# Fitting a helical binder to an Mrr-like N-terminal domain

How can a small helical protein cover greasy side chains while also satisfying the charges beside them? This site poses that problem, mixing methionines and phenylalanines with aspartate and arginine across helices and loops. The target is a restriction system protein from Bacteroidota containing an Mrr-like N-terminal domain, and the binder is an 89-residue minibinder with four helices.

Target sequence: MPEKAPAVIKGGFRKRSLPMSVDYRPMYKIGLVTLILDMVSSGGKSSLNKLHFFVWSLKSAKNREYIKQIIDSNRTEDIVSWGVEPALNKALLLGVAEGLFQLQNGKYALTQRGKQFAGTIQQDKTLFAPEKQFLAAIGKRTVTEKFMSDLTQKISS

Starting binder: SDEEDMEELEELFEELEELMEELEELFKDDGDNKEEREELMKKAVDVRLKIKKKFPEYAHNVGTFIFVQSFEFGLSDVFLETLQKANNQ

Computed backbone of the complex, before any changes:
Amino acid sequence: MPEKAPAVIKGGFRKRSLPMSVDYRPMYKIGLVTLILDMVSSGGKSSLNKLHFFVWSLKSAKNREYIKQIIDSNRTEDIVSWGVEPALNKALLLGVAEGLFQLQNGKYALTQRGKQFAGTIQQDKTLFAPEKQFLAAIGKRTVTEKFMSDLTQKISS
Amino acid sequence: SDEEDMEELEELFEELEELMEELEELFKDDGDNKEEREELMKKAVDVRLKIKKKFPEYAHNVGTFIFVQSFEFGLSDVFLETLQKANNQ
Repeated sequence: MPEKAPAVIKGGFRKRSLPMSVDYRPMYKIGLVTLILDMVSSGGKSSLNKLHFFVWSLKSAKNREYIKQIIDSNRTEDIVSWGVEPALNKALLLGVAEGLFQLQNGKYALTQRGKQFAGTIQQDKTLFAPEKQFLAAIGKRTVTEKFMSDLTQKISS
Repeated sequence: SDEEDMEELEELFEELEELMEELEELFKDDGDNKEEREELMKKAVDVRLKIKKKFPEYAHNVGTFIFVQSFEFGLSDVFLETLQKANNQ
């Protein structure tokens, strides 16, 4: 990403370069979780494992392509493990504190306010556009909790 | 011209950067400045709308950047309300 430095300013002023990468920030992941719960979660609920799976998938075009190929082939044996992301756990805590997410019976779901946020994000065609395109192509019935459970058993073996 | 468009885009990025710096300073200030911070966030969304209209290839990155800043500064509701109003007009 290009970085544009402002003129050096003496004193307490801060410099910012735009556009910035937001991939490492927990607040960006609040947006991702909102969209995952809205677009690829049947009944609007998702296990933590499924959230990690999709957040990992959304980290890069390479990850998105890899996951789409595995899903399209209906083959789980070629899936490599993905790591737990500490920033995601923080994003979930912050999203609950912001009243966007709630934890119900071991699964995360959007609150009413969270659904309103998702709707507003969806209304803007360019906001989170690559992420929305990927999630829309997958849909709610492809990566089920059973799919995630089967995948987790294979990785654990 | 391409040079004039690039200068205009640069000015819009600089305006956005200045708005974010001012927001950060007001956020650190423990005074009664919530209304002022909200107005700055509305201005940031307006800058993004100008970018979206003339330089749409940057609208996603700028939009997600402002989205993140809105949560960091406690202005997420203002960001989304302003965005919703703009998209309805």

All structures and binding changes here come from computation, with none measured at the bench. Mutations are always in the binder, and each design is compared with the baseline, the best design up to that point.

## 1. What does p.Phe13Leu + p.Leu80Phe do to the starting binder?

Result: Predicted binding is greatly improved. In binder helix 1, Leu13 reaches the target's Phe13, where the old ring had no steady partner. In helix 4, Phe80 keeps leucine's contacts with target Phe117 and Thr120 and adds Ile121. Better nonpolar coverage may outweigh a lost salt bridge between binder Glu24 and target Arg16. Neither mutation can be credited alone, and both enter the baseline.

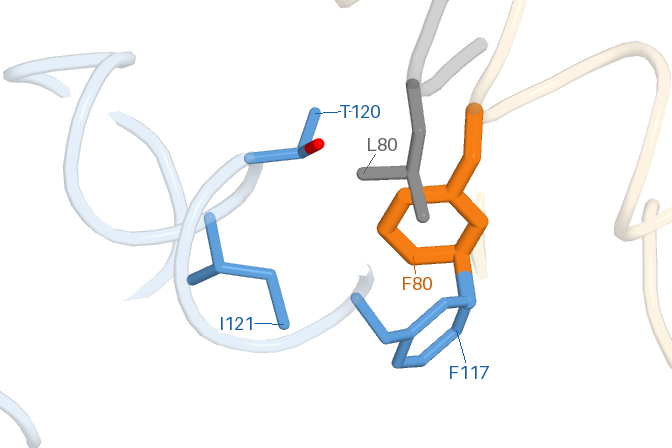
p.Leu80Phe beside target Phe117, Thr120 and Ile121, with the old side chain gray, the new one orange and target residues blue. Each close-up shows one of several predicted models, with close polar atoms joined by dashes; only those that persist from model to model count as bonds in the text.

## 2. How does p.Lys52Ser + p.Phe65Ile compare?

Result: Predicted binding is essentially unchanged. In helix 2, binder residue 52 trades a salt bridge with target Asp124 for a hydrogen bond to Thr126. In helix 3, residue 65 leaves target Met20 for Phe13 and Leu18 as the binder shifts. Gains and losses seem to cancel, and the baseline stays.

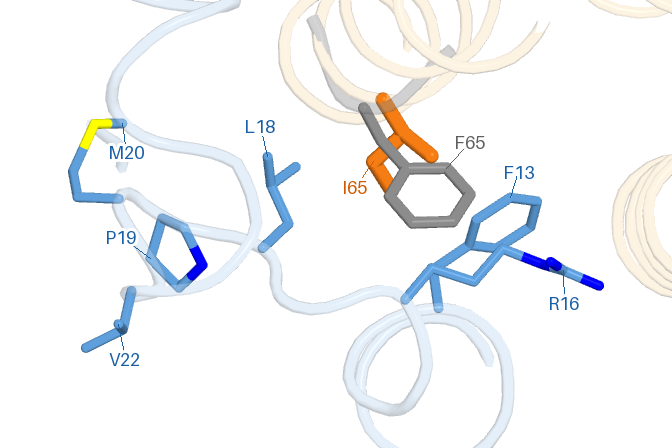
p.Phe65Ile with target Phe13, Leu18, Met20 and Val22.

## 3. What follows from p.Ser76Asp + p.Phe80Trp?

Result: The pair is computed to be highly unfavorable, and no reliable binding arrangement emerges. In the baseline, binder Ser76 in helix 4 hydrogen-bonds to target Glu98 and Arg113. Aspartate could be repelled by that glutamate, and tryptophan may be too bulky for Phe80's place, but both ideas are conjecture.

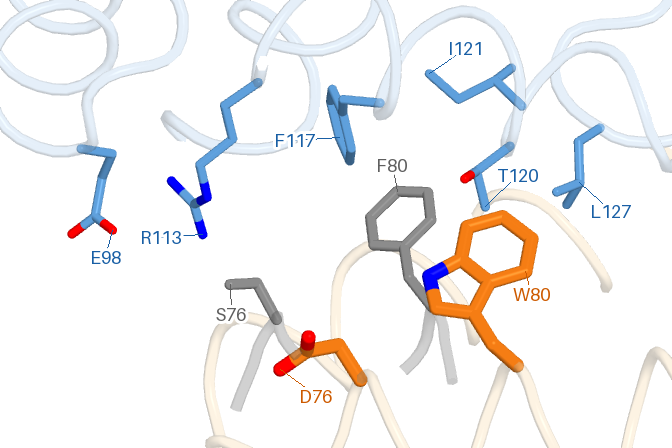
p.Ser76Asp + p.Phe80Trp near target Glu98, Arg113, Phe117 and Thr120.

## 4. How does p.Leu9Met + p.Phe65Ile + p.Phe67Thr + p.Gln69Arg fare?

Result: This design underperforms badly in silico. In binder helix 3, Thr67 keeps target Phe128 but loses Gly31, Ile65 gives up Met20 and only grazes Leu18, and Arg69 brings positive charge close to the target's Arg25. Binder residue 9 remains peripheral. Lost aromatic surface and charge repulsion are both plausible causes.

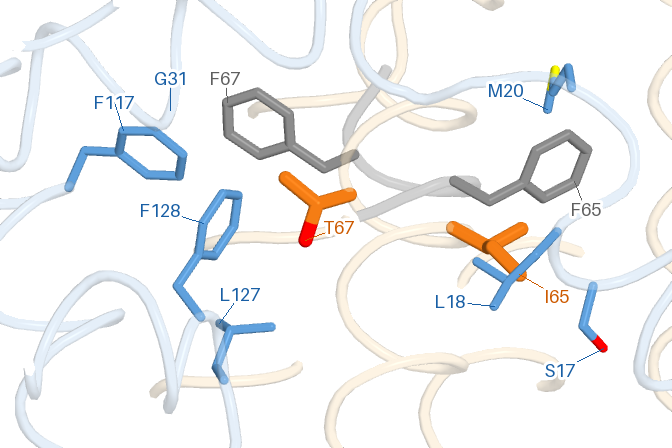
p.Phe65Ile + p.Phe67Thr with target Leu18, Met20, Gly31 and Phe128.

## 5. What is the effect of p.Glu10Met + p.Arg48Leu + p.Asn61Ile + p.Phe80Leu?

Result: It is predicted to weaken binding sharply. Leucine cannot reproduce the salt bridge to target Asp124 or the hydrogen bond to Thr126 made by Arg48 in binder helix 2. Binder Leu80 retains target Thr120 but loses Phe117 and Ile121. The binder shifts, and its Met10 and Ile61 find no steady partners, so they appear to offer no compensation.

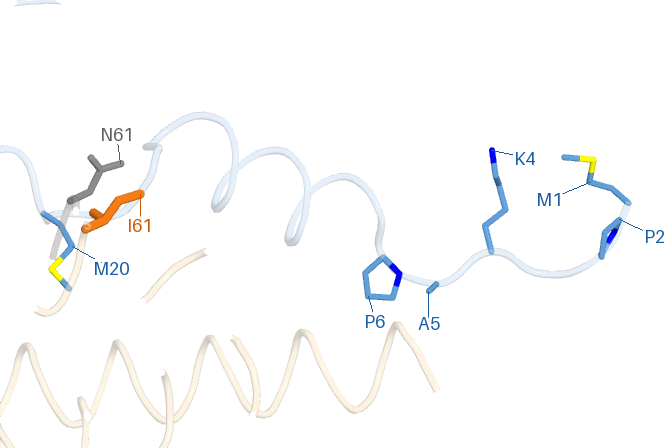
p.Asn61Ile near target Pro2, Lys4, Ala5, Pro6 and Met20.

## 6. What about p.Glu10Met + p.Glu17Gln + p.Asn61Ile + p.Gly63Ser?

Result: This design outperforms the baseline in silico. The binder repositions and engages the target's N-terminal loop. Binder Met10, previously an unengaged glutamate, covers target Pro6, Ala7 and Val8, while Ile61 lies against Pro2, Lys4 and Ala5, where asparagine had only skimmed Pro6 and Met20. Binder Gln17 settles against target Leu18, and Ser63 supplies a hydroxyl, absent in glycine, that hydrogen-bonds to Thr126.

The broader interface probably offsets the loss of binder Lys52's salt bridge to target Asp124. Met10 and Ile61 also appear in design 5, so their value seems to depend on the accompanying residues. All four mutations join the baseline.

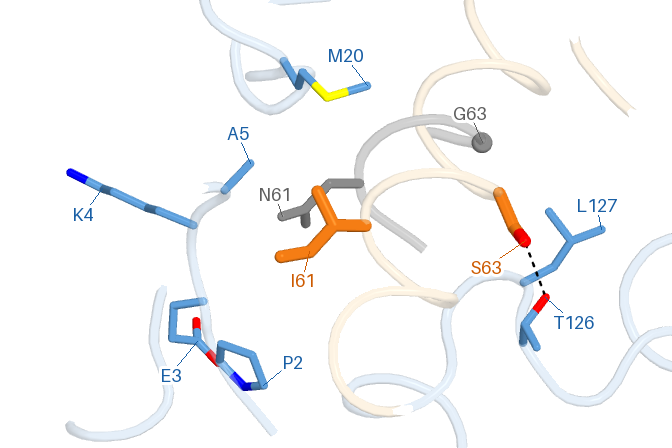
p.Asn61Ile + p.Gly63Ser with target Pro2, Lys4, Ala5, Thr126 and Leu127.

## 7. Where does p.Met6Val + p.Phe65Ile lead?

Result: Predicted binding is greatly reduced. The shorter Val6 in binder helix 1 loses methionine's contact with target Pro6, as do binder Leu9 and Leu13. Binder Ile65 holds target Met20 but not Val22. Since Ile65 is tolerated in design 2, the cause may be Val6 or the different fit of this baseline.

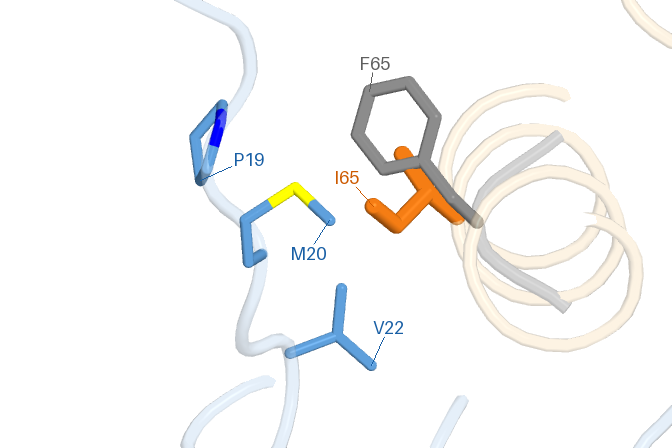
p.Phe65Ile with target Pro19, Met20 and Val22.

## 8. What happens with p.Leu13Val + p.Tyr58Phe + p.Phe67Gln + p.Glu72Asp?

Result: The set is computed to be very unfavorable. Binder Phe67 had nestled among target Met27, Phe117, Ile121, Leu127 and Phe128, whereas polar glutamine finds no lasting partner. Binder Asp72 lacks glutamate's salt bridge to target Arg25. The binder docks differently, with Val13 moving from target Pro6 and Met20 to Leu93 and Ala97, and Phe58 from the N-terminal loop to Pro26, Lys90 and Ala91. The original site has probably lost its anchors.

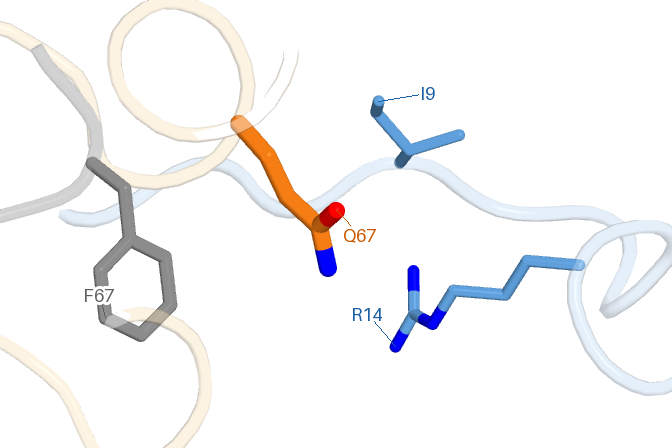
p.Phe67Gln near target Ile9 and Arg14, with the old binder laid onto the new pose.

## 9. How does p.Leu9Trp + p.Glu57Asp + p.Tyr58Lys + p.Phe80His perform?

Result: It strongly underperforms in silico, and its placement is too uncertain to interpret. In the baseline, binder Leu9, Glu57 and Tyr58 together meet target Pro2, Ala5 and Pro6, while Phe80 touches Thr120. Aromatic rings suit proline, so replacing tyrosine with lysine is one possible cost.

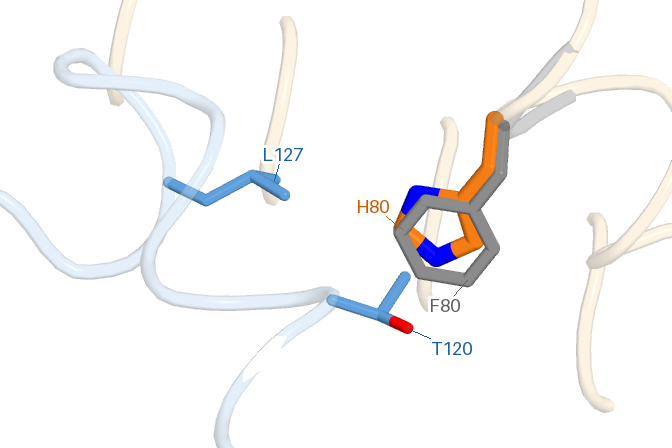
p.Phe80His near target Thr120 and Leu127, with the variant laid onto the baseline's pose.

## 10. What does p.Leu13Ser + p.Gln17Lys change?

Result: Predicted binding is reduced. Binder Leu13 had spanned target Pro6 and Met20, but the small, polar serine only brushes Leu18 and Met20. Binder Lys17 exchanges glutamine's hold on target Leu18 for a glancing touch of Pro19. Helix 1 shifts away from target Pro6, suggesting that it needs nonpolar bulk here.

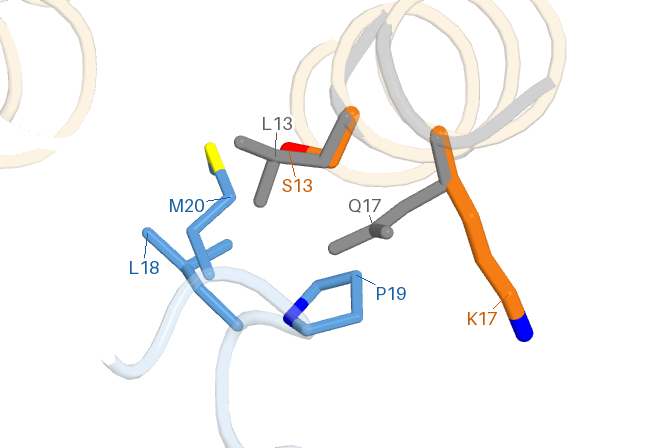
p.Leu13Ser + p.Gln17Lys near target Leu18, Pro19 and Met20, with the old binder laid onto the new pose.

## 11. What comes of p.Gln17Glu + p.Phe80Asp?

Result: These mutations are predicted to weaken binding substantially. Binder residue 17 moves from target Leu18 to Pro19, and Asp80 scarcely reaches Thr120. Binder Phe67 also loses target Met27, and Leu83 loses Leu127. Glu17 is present in design 1, so suspicion leans toward placing a carboxylate at position 80, beside a largely nonpolar patch.

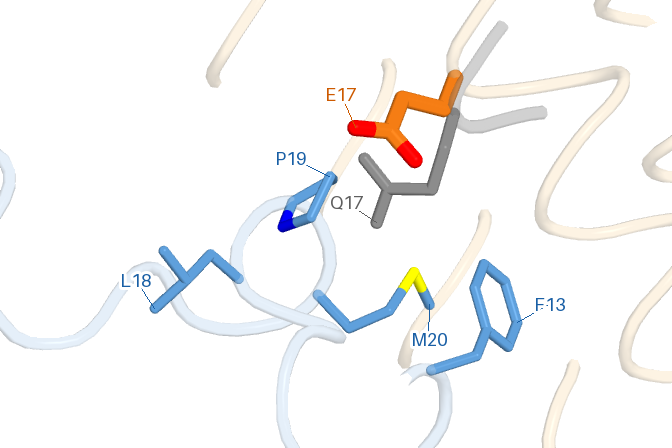
p.Gln17Glu with target Phe13, Leu18, Pro19 and Met20.

## 12. How does p.Ala59Pro + p.Leu83Phe turn out?

Result: The combination is computed to be strongly unfavorable, with no dependable model of the complex. Binder Ala59 had rested against target Thr126, and Leu83 against Asp124 and Leu127. Proline lacks a backbone amide hydrogen and may distort helix 3, while phenylalanine may crowd helix 4 against the target.

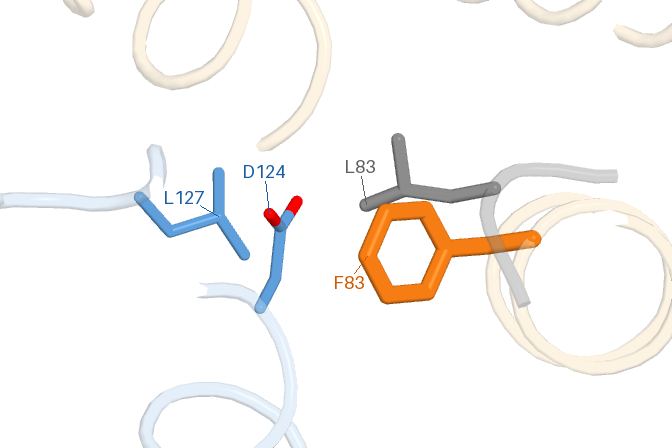
p.Leu83Phe beside target Asp124 and Leu127.

## 13. What does p.Phe65Trp + p.Val68Met bring?

Result: Predicted binding is markedly reduced. Binder Trp65 leaves target Met20 and Val22 for Phe13, Leu18 and Pro19. Binder Met68 keeps target Val22 and Tyr28 but swaps Arg25 for Met27. Both larger side chains find partners, yet they may push the binder out of register, since its Met6, Leu9 and Leu13 all lose target Pro6.

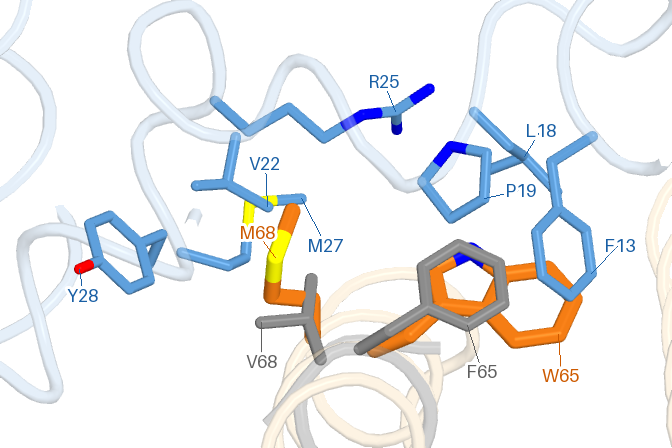
p.Phe65Trp + p.Val68Met with target Phe13, Leu18, Val22, Met27 and Tyr28.

## 14. How does p.Glu57Leu + p.Phe71His + p.Glu72Leu + p.Phe79Tyr measure up?

Result: This design underperforms by a wide margin in silico and yields no trustworthy placement. Leucine cannot form binder Glu72's salt bridge with target Arg25, and histidine is more polar than Phe71, which had met target Met27 and Phe117. Either could matter. Binder Glu57 had contacted target Pro2, and Phe79 had only grazed Leu127.

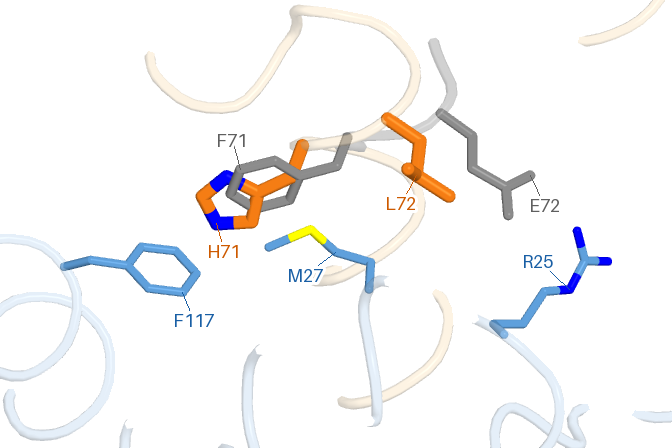
p.Phe71His + p.Glu72Leu near target Arg25, Met27 and Phe117, with the variant laid onto the baseline's pose.

## 15. What is the outcome of p.Glu14Asp + p.Ser63Gly + p.Phe65Ile + p.Phe80Gln?

Result: Predicted binding is severely reduced, and the binder's position is unresolved. Glycine removes the hydroxyl that binder Ser63 offers target Thr126, and shortening binder Glu14 may strain its salt bridge with target Lys10. The binder's rings against target Met20, Val22 and Thr120 also disappear. The losses cannot be separated.

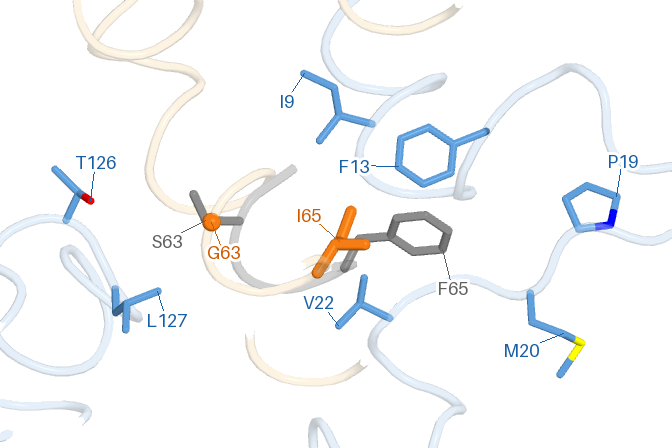
p.Ser63Gly + p.Phe65Ile near target Met20, Val22, Thr126 and Leu127.

## 16. What does p.Ser63Met + p.Phe65Ala do?

Result: It is predicted to weaken binding greatly, leaving no credible bound structure. Methionine may overfill the spot where binder Ser63 meets target Thr126 and Leu127, and it lacks the hydroxyl. Alanine is probably too short to replace binder Phe65 against target Met20 and Val22.

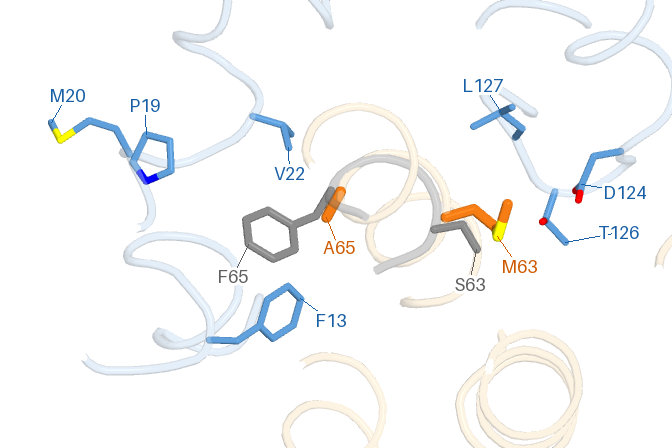
p.Ser63Met + p.Phe65Ala near target Met20, Val22, Thr126 and Leu127.

## 17. How does p.Gln17Asn + p.Ile61Thr + p.Phe71Leu + p.Phe80Leu compare?

Result: The changes are computed to be highly unfavorable. Binder Thr61 leaves the target's N-terminal loop for Met20, Asn17 slips off Leu18 and just skims Pro19, and Leu71 keeps Met27 but loses Phe117. Binder Leu80 still touches target Thr120. The binder shifts and helix 1 releases target Pro6, so several modest reductions in size may add up.

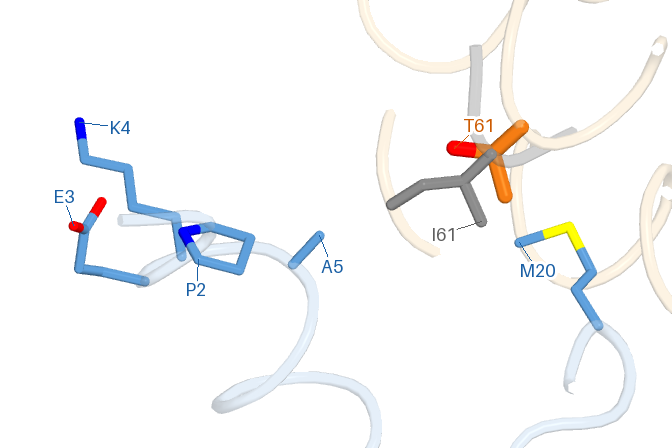
p.Ile61Thr with target Pro2, Lys4, Ala5 and Met20.

## Which design leads overall?

Design 6 does, carrying p.Glu10Met + p.Phe13Leu + p.Glu17Gln + p.Asn61Ile + p.Gly63Ser + p.Leu80Phe. Its interface is confidently modelled, and its predicted binding is greatly improved over the start.

Final binder: SDEEDMEELMELLEELQELMEELEELFKDDGDNKEEREELMKKAVDVRLKIKKKFPEYAHIVSTFIFVQSFEFGLSDVFFETLQKANNQ

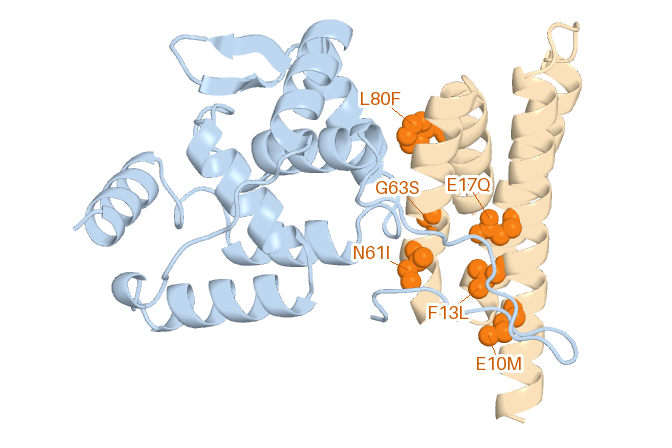
The final complex, with the target pale blue, the binder pale orange and side chains that differ from the start as orange spheres.

## What does this target want from a binder?

The predictions favor a nonpolar center on binder helix 3, though every design changes several residues and single-position preferences remain inferences. Phe67 and Phe71 cover the target patch around Met27 and Phe117, while Phe65 and Val68 meet Met20, Val22 and Tyr28. Helix 4 adds Phe80 against target Thr120 and Leu83 against Leu127.

They also favor hydrophobic coverage of the target's N-terminal loop by binder Met6, Leu9, Met10, Leu13, Tyr58 and Ile61, with neutral Gln17 beside target Leu18. Polar partners complete the fit: binder Arg48 for target Asp124, Glu72 for Arg25, Glu14 for Lys10 and a small hydroxyl at position 63 for Thr126.

The predictions discourage polar replacements for the binder's interface phenylalanines, extra bulk at positions 63, 65, 68, 80 and 83, shorter side chains along the contact face of helix 1, proline in helix 3 and positive charge beside the target's Arg25.